# Mutating a nanobody against Evansella acylphosphatase

This site on acylphosphatase from Evansella poses a mixed chemical problem. A helix presents aromatic rings beside charged and polar side chains, with loops and a strand nearby. A binder must cover the greasy surfaces while leaving the polar groups partnered or open to water.

Target sequence: MVRYKGVVEGRVQGVGFRYFTKQLALEAELTGWVKNTPEGTVEFEVQGNRSAVRSFMRKIQQAKYPAKVTNLSLKNIHPLNNETKFKIIYT

Starting nanobody: QVQLQESGGGLVQPGGSLRLSCAASGSNISNYANGWYRQAPGKQRELVAAIYSPVFRRYADSVKGRFTISRDNAKNTVYLQMNSLKPEDTAVYYCTALGESVSGPYWGQGTQVTVSS

Computed backbone of the complex, before any changes:
């Protein structure tokens, strides 16, 4: 069980990227959240099986038109207990 | 809550075409990301196509160039145009609607597509 915080830079707001992110997470049985930031980036936290999380992060970085990921910053963080959902949030 | 009803499945010969429809009720389909999944006998359910915004669509590699997802907000309906059908496309096809805070998508009941000589 691993958890990562990610910051995604590029053309990633206003194109459906948060729903794409959520669907990838659900396909891999991952939990966490994704949001747009006022700075124009997308932030997420993602948790689950180590190999599934690595695959998820690779697919995020490889997002195709109309999204374009120019940078992905990652930080390993402490896992949460009893998280069961992957949500789009606004806070 | 959104309710989803698929239609348009059936028996078709290889190389043929079908258009699946997914009528939504109870909510506007545009409030969701929409998708089509399929499940063949003895196999795991797989994503076929998704639409995340008017400009962002995703397809499984096995269907790229042959299948097109679209939606018509005025009819509250999602479509899957399936061309150049192959026997390996035989499956039950499910329409989905994925909301922001739910743990998984809403599902239709499924429609059978059979591609056989």
């Amino acid at each position: 069980m691993v958890r990562y915080k990610g910051v995604v830079e590029g053309r990633v707001q206003g194109v459906g990227f948060r729903y794409f992110t959520k669907q990838l997470a659900l396909e891999a049985e991952l939990t966490g959240w994704v949001k747009n930031t006022p700075e124009g980036t997308v932030e997420f936290e993602v948790q689950g099986n180590r190999s599934a999380v690595r695959s998820f992060m690779r697919k995020i970085q490889q997002a195709k038109y109309p999204a374009k990921v120019t940078n992905l910053s990652l930080k390993n963080i402490h896992p949460l207990n009893n998280e069961t959902k992957f949500k789009i949030i606004y806070t | 809550q959104v309710q989803l009803q698929e239609s348009g499945g059936g028996l078709v010969q290889p190389g043929g075409s079908l258009r699946l429809s997914c009528a939504a009720s109870g909510s506007n389909i545009s409030n969701y990301a929409n998708g089509w999944y399929r499940q063949a006998p003895g196999k795991q359910r797989e994503l076929v196509a998704a639409i995340y915004s008017p400009v962002f669509r995703r397809y499984a590699d096995s269907v790229k160039g042959r299948f097109t997802i679209s939606r018509d907000n005025a009819k509250n309906t999602v479509y899957l145009q399936m061309n150049s059908l192959k026997p390996e496309d035989t499956a039950v096809y499910y329409c989905t609607a994925l909301g922001e805070s739910v743990s998984g998508p809403y599902w239709g009941q499924g429609t059978q597509v059979t591609v056989s000589s």

All structures and outcomes here are computed, and none has been measured. Each trial mutates the current lead, initially the starting nanobody, and is compared with it. Residues are numbered sequentially along each chain and belong to the binder unless labelled as the target's.

## Trial 1: S to G at position 103

S103, in the CDR3 loop, grazes target L26, T84 and K85. The mutation is predicted to be harmful. Glycine makes no steady contact, and V102 loses its backbone hydrogen bond to target K22, perhaps because the loop loosens.

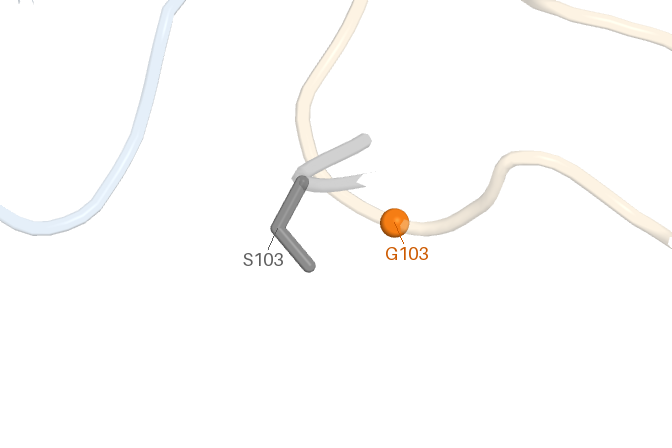
S to G at position 103, old binder overlaid on the new pose, with old side chains gray, new ones orange and target residues, when drawn, blue. Throughout, dashed lines are the polar contacts of just the one model drawn; the discussion ignores those that don't recur across predictions.

## Trial 2: V to S at position 102

V102 hydrogen-bonds to target K22 through its backbone. Serine is predicted to improve binding, and this variant becomes the current lead. The bond persists, so a small polar side chain may simply suit a position where valine has nothing to pack against.

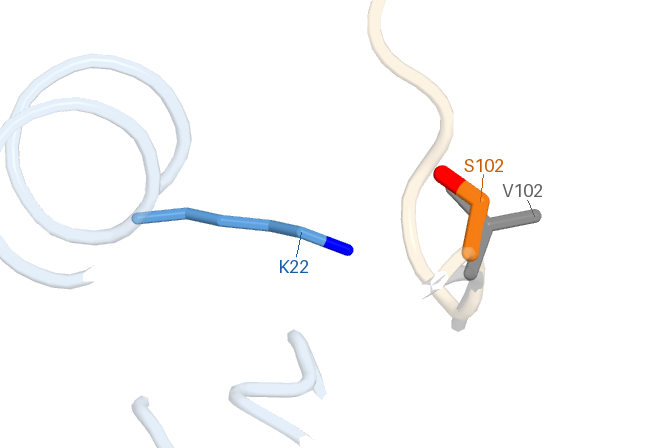
V to S at position 102, beside target K22.

## Trial 3: A to L at position 33, F to Y at position 56, S to V at position 102

A33 in CDR1 rests on target Y19, and S102 bonds to target K22. F56 in CDR2 nestles among target V15, G16, F17, F20, P66 and A67. The combination is predicted to be very damaging. No reliable pose emerges. Valine has already been accommodated at 102, which suggests crowding at 33 or 56.

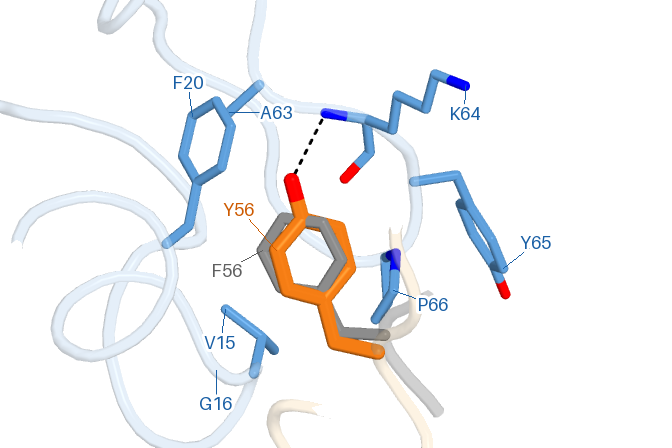
F to Y at position 56, near target F20 and P66.

## Trial 4: V to L at position 55, E to Y at position 100, S to P at position 103

V55 touches target P66, and S103 now touches target K85. E100 lies against target Y19, I88 and Y90, hydrogen-bonding to target K22, I88 and Y90. The mutations are predicted to be tolerated, without gain, so the current lead stays.

L55 keeps its contact, P103 makes only glancing ones, and F56 loses target V15. Y100 gains hydrogen bonds to target R18 and Y19 but drops those to target I88 and Y90. Gains and losses may cancel.

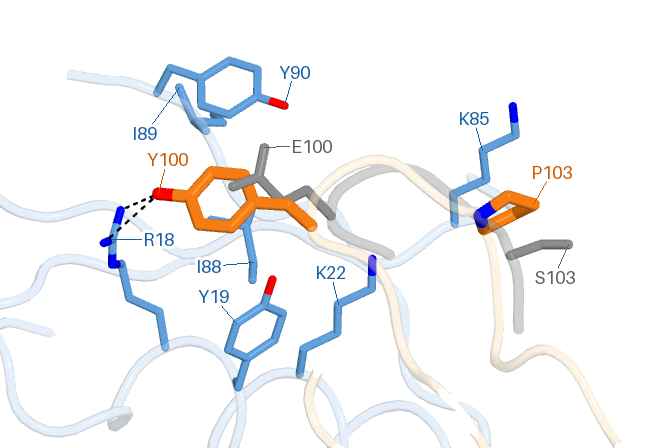
E to Y at position 100 and S to P at position 103, near target R18, Y19 and K85.

## Trial 5: Y to L at position 32, Y to K at position 52, F to D at position 56

Y32 brushes target Y19. Y52 in CDR2 covers target G16, Y19, F20 and Q23, hydrogen-bonding to the last, while F56 sits between target F20 and P66. This variant is expected to be a much weaker binder. It cannot be placed confidently, plausibly because charges replace two rings on a largely nonpolar surface.

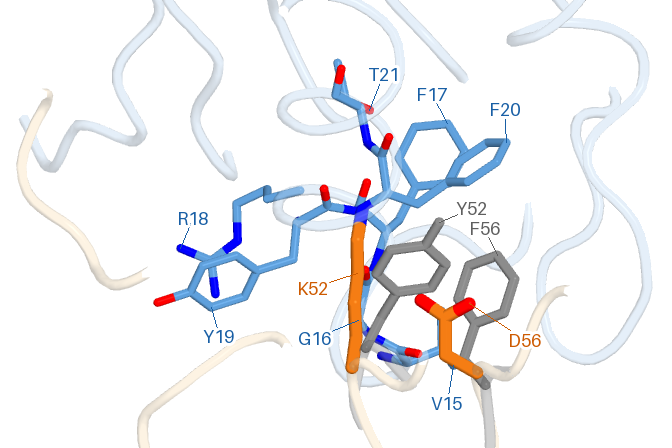
Y to K at position 52 and F to D at position 56, overlaid near target Y19 and F20.

## Trial 6: V to A at position 55, E to M at position 100, S to G at position 101

V55 touches target P66, E100 bonds through its backbone to target K22 and I88, and S101 only skims that region. The set is predicted to be helpful and is carried forward.

A55 retains its contact, and M100 lies against target Y19, I88 and Y90. G101 takes over both backbone bonds, while S103 replaces S102 as a partner for target K22. Methionine may suit the nonpolar patch while glycine lets the backbone pair with the strand, although neither is tested alone.

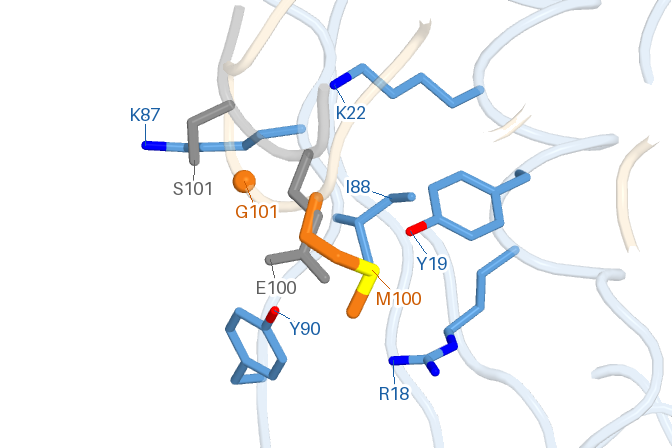
E to M at position 100 and S to G at position 101, near target K22, I88 and Y90.

## Trial 7: N to W at position 31, R to F at position 58, S to D at position 102

The N31 backbone bonds to target Y19, and S102 grazes target lysines. R58 touches target F20, hydrogen-bonds to target Q23 and forms a salt bridge with target E27. The mutations are predicted to impair binding severely. With no dependable pose, the cause is unclear, though tryptophan's bulk is one candidate.

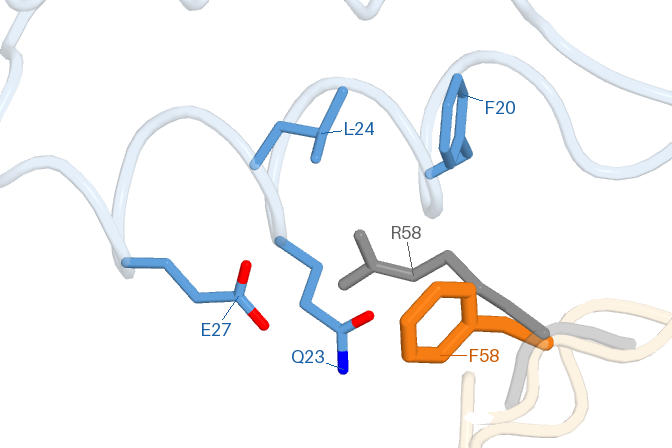
R to F at position 58, overlaid near target F20 and E27.

## Trial 8: Y to W at position 52, F to M at position 56, G to L at position 99

Y52 and F56 share target G16 and F20, while the G99 backbone bonds to target K22. By the score, this variant is far inferior. No convincing complex forms, perhaps because both aromatic contacts change shape while CDR3 loses a flexible glycine.

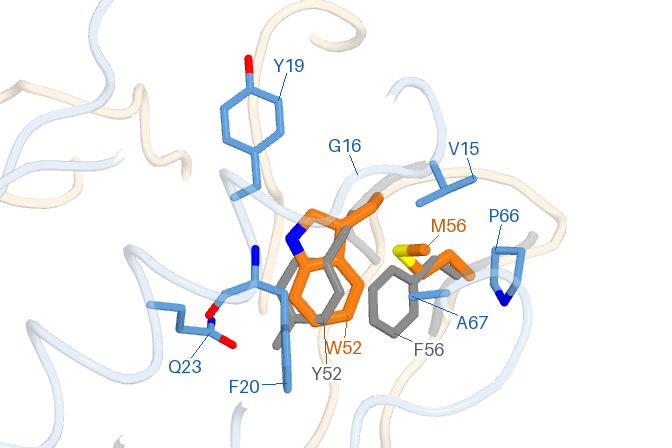
Y to W at position 52 and F to M at position 56, overlaid near target G16 and F20.

## Trial 9: Y to F at position 32, Y to M at position 52, L to M at position 98

Y32 skims target Y19, Y52 covers the target helix, and L98 leans on target K22 and Q23. A much weaker binder is expected. Its placement is uncertain, but flexible methionine may substitute poorly for the flat ring at 52.

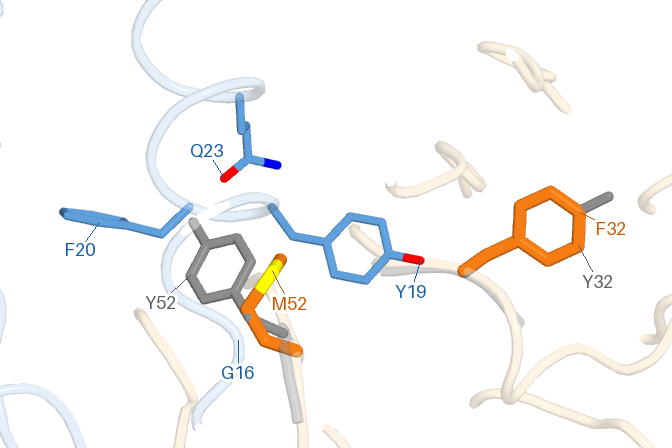
Y to F at position 32 and Y to M at position 52, overlaid near target Y19.

## Trial 10: N to M at position 31, R to K at position 58, S to R at position 103

The N31 and S103 backbones bond to target Y19 and K22 respectively, and R58 pairs with target E27. Together the mutations are predicted to be very harmful. No trustworthy pose shows why, although R103 could be repelled by nearby target lysines.

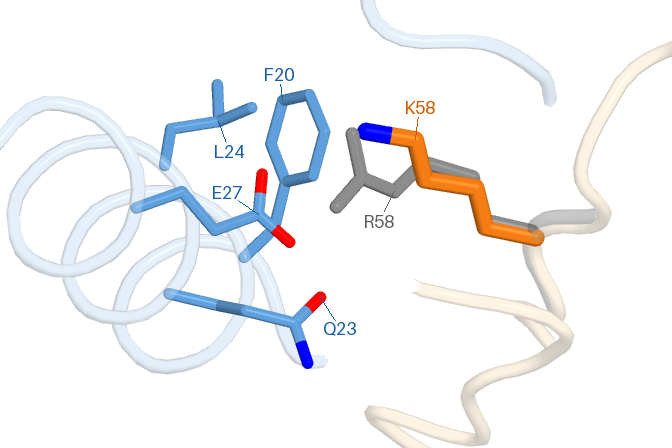
R to K at position 58, overlaid near target Q23 and E27.

## Trial 11: N to D at position 31, Y to F at position 32, M to E at position 100

All three original residues meet target Y19, Y32 only lightly, and M100 also reaches target I88 and Y90. The set is predicted to impair binding. D31 keeps its backbone bond, F32 makes no steady contact, and Y37 loses a hydrogen bond to target Q23. E100 lacks methionine's packing against target I88, a possible reason for the decline.

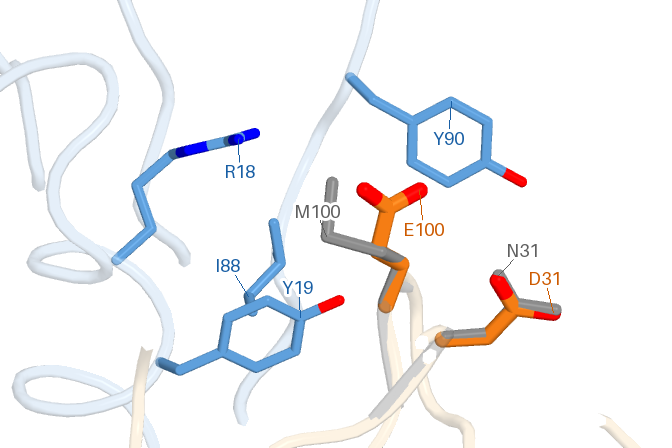
N to D at position 31 and M to E at position 100, near target Y19 and I88.

## Trial 12: Y to V at position 52, L to I at position 98, S to E at position 103

Y52 and L98 press against the target helix, and S103 bonds to target K22. The result is far inferior by the score. No pose is reliable, and valine is probably too short to cover what tyrosine does.

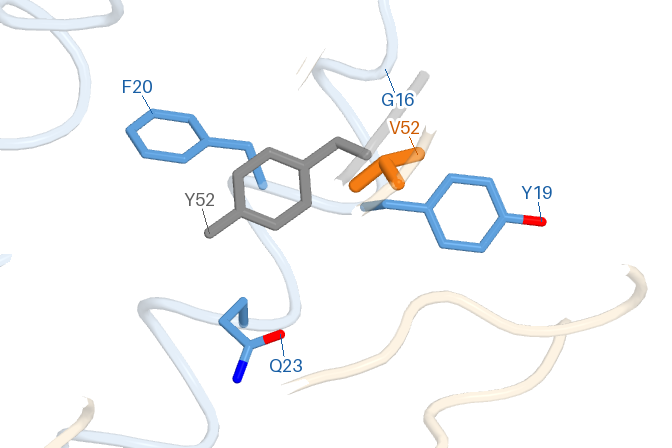
Y to V at position 52, near target Y19, F20 and Q23.

## Trial 13: F to L at position 56, G to L at position 101, S to E at position 103

F56 contacts target G16, F20, P66 and A67. G101 bonds to target K22 and I88, and S103 to the same lysine. These mutations are predicted to be highly damaging.

The backbone bonds survive and L101 gains target Y90, but Y37 loses its bond to target Q23. L56 reaches only target G16, so an underfilled pocket is a likely contributor.

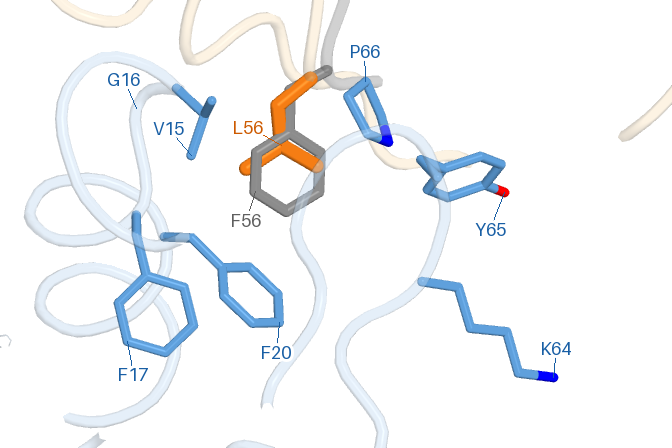
F to L at position 56, near target G16, F20 and P66.

## Trial 14: A to L at position 50

A50 in CDR2 scarcely reaches target Q23. This single mutation is predicted to impair binding greatly. The binder no longer settles convincingly, suggesting that there is no room for leucine. A light contact need not mean spare space.

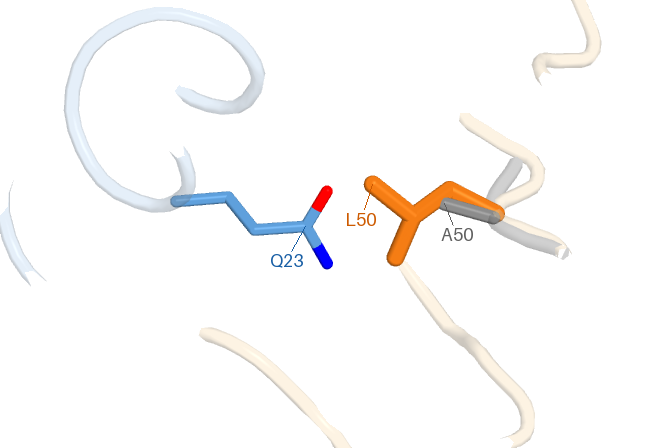
A to L at position 50, overlaid near target Q23.

## Trial 15: I to V at position 29, R to T at position 58, P to L at position 105

I29 has no steady contact, R58 engages target F20, Q23 and E27, and P105 brushes target L26. The combination is predicted to be advantageous and becomes the current lead.

V29 stays out of contact, and L105 grazes target Q23 and L26. T58 keeps only target F20, so the salt bridge appears dispensable, as does the Y52 hydrogen bond, which also disappears. Framework Y37 and L47 gain packing against target E27 and Q23 respectively, and S102 against target K87. The shorter threonine may let the framework settle closer.

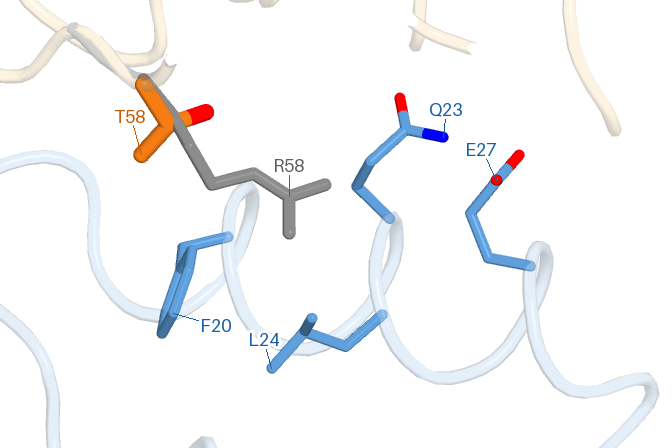
R to T at position 58, near target F20, Q23 and E27.

## Trial 16: Y to Q at position 32, F to G at position 56, G to D at position 101

Y32 grazes target Y19, F56 fills its pocket, and G101 bonds to target K22 and I88. This design is expected to be a far weaker binder. It has no credible pose, possibly because glycine empties the pocket and aspartate restricts CDR3.

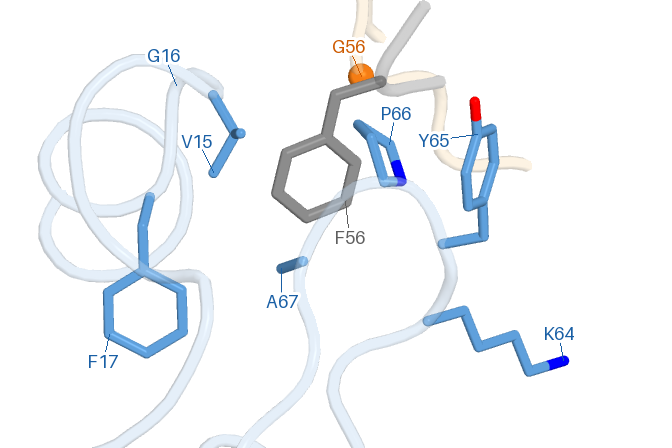
F to G at position 56, overlaid near target G16 and P66.

## Trial 17: N to S at position 31, Y to R at position 52, L to Q at position 105

N31 bonds to target Y19, Y52 spans target Y19 and F20, and L105 skims target Q23 and L26. The set is predicted to be severely harmful. The complex is unresolved, and losing the ring at 52 is a plausible cause.

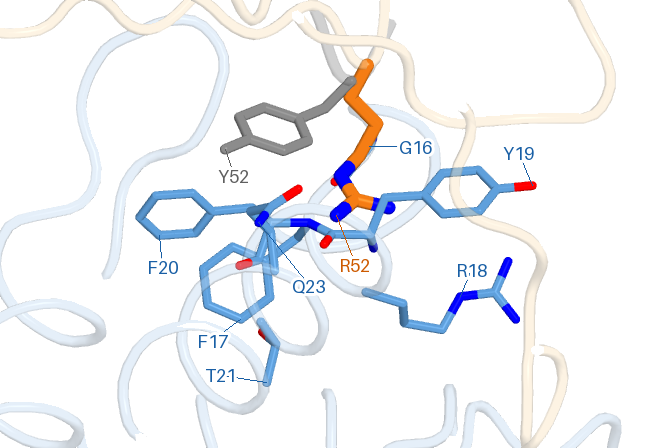
Y to R at position 52, overlaid near target Y19 and F20.

## Trial 18: F to K at position 56

F56 lies among target G16, F20, P66 and A67. Lysine alone is predicted to be very damaging. No reliable pose remains, probably because this nonpolar pocket cannot compensate for burying a charge.

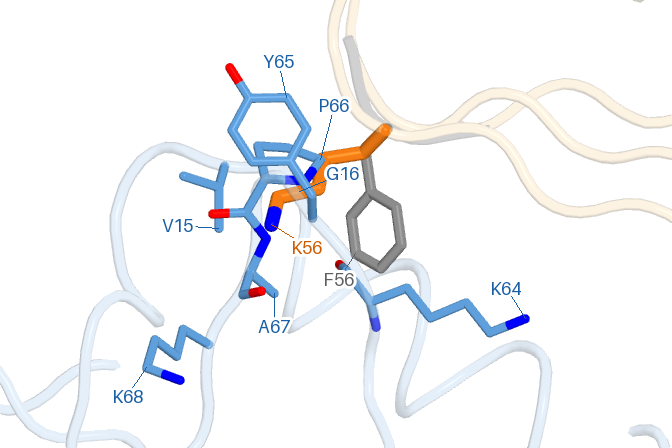
F to K at position 56, overlaid near target P66 and A67.

## Trial 19: Y to R at position 52, L to F at position 98, G to L at position 101

Y52 and L98 rest on the target helix, while G101 pairs with target I88. The variant scores as far inferior. It cannot be positioned with confidence. Because L101 keeps its backbone bonds in trial 13, suspicion falls more on 52 or 98.

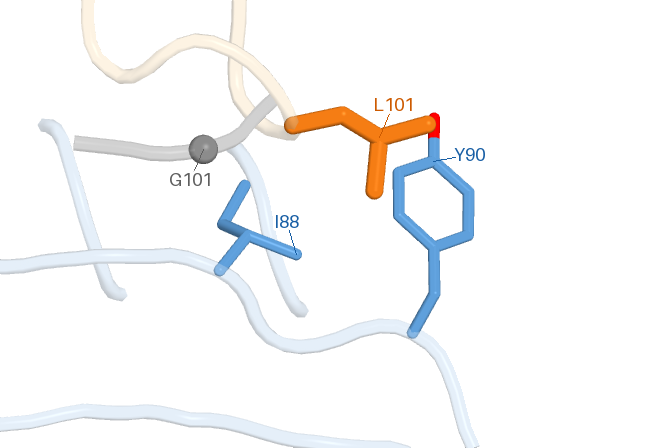
G to L at position 101, overlaid near target I88 and Y90.

## The final design

The best design comes from trial 15 and is expected to be a much stronger binder than the start. It carries V29, A55, T58, M100, G101, S102 and L105.

Final sequence: QVQLQESGGGLVQPGGSLRLSCAASGSNVSNYANGWYRQAPGKQRELVAAIYSPAFRTYADSVKGRFTISRDNAKNTVYLQMNSLKPEDTAVYYCTALGMGSSGLYWGQGTQVTVSS

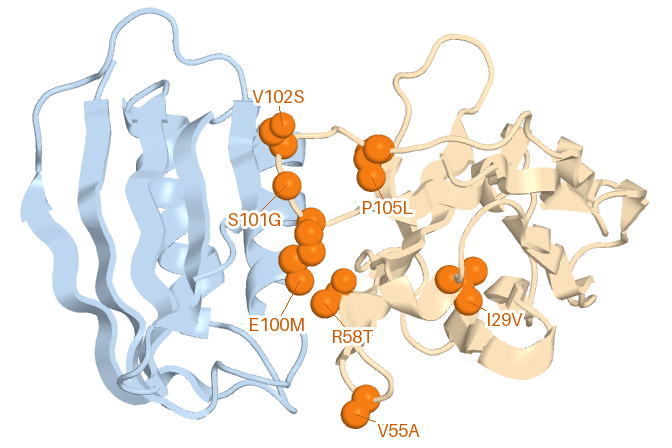
The final complex, with target pale blue, binder pale orange and mutated side chains as orange spheres.

## What this target wants

The predictions favor two aromatic anchors in CDR2: Y52 across target Y19, F20 and Q23, and F56 among target G16, F20, P66 and A67. Every variant replacing either fares far worse, although only F56 is mutated alone. Framework Y37 and L47 extend the contact along the helix, and threonine serves at 58 without a salt bridge.

In CDR3, they favor nonpolar L98 and M100, followed by small residues at 101 to 103. Here the backbone supplies the hydrogen bonds, to target K22 and I88.

They disfavor charged or smaller replacements for the anchors, added bulk at 50, and glycine at 103.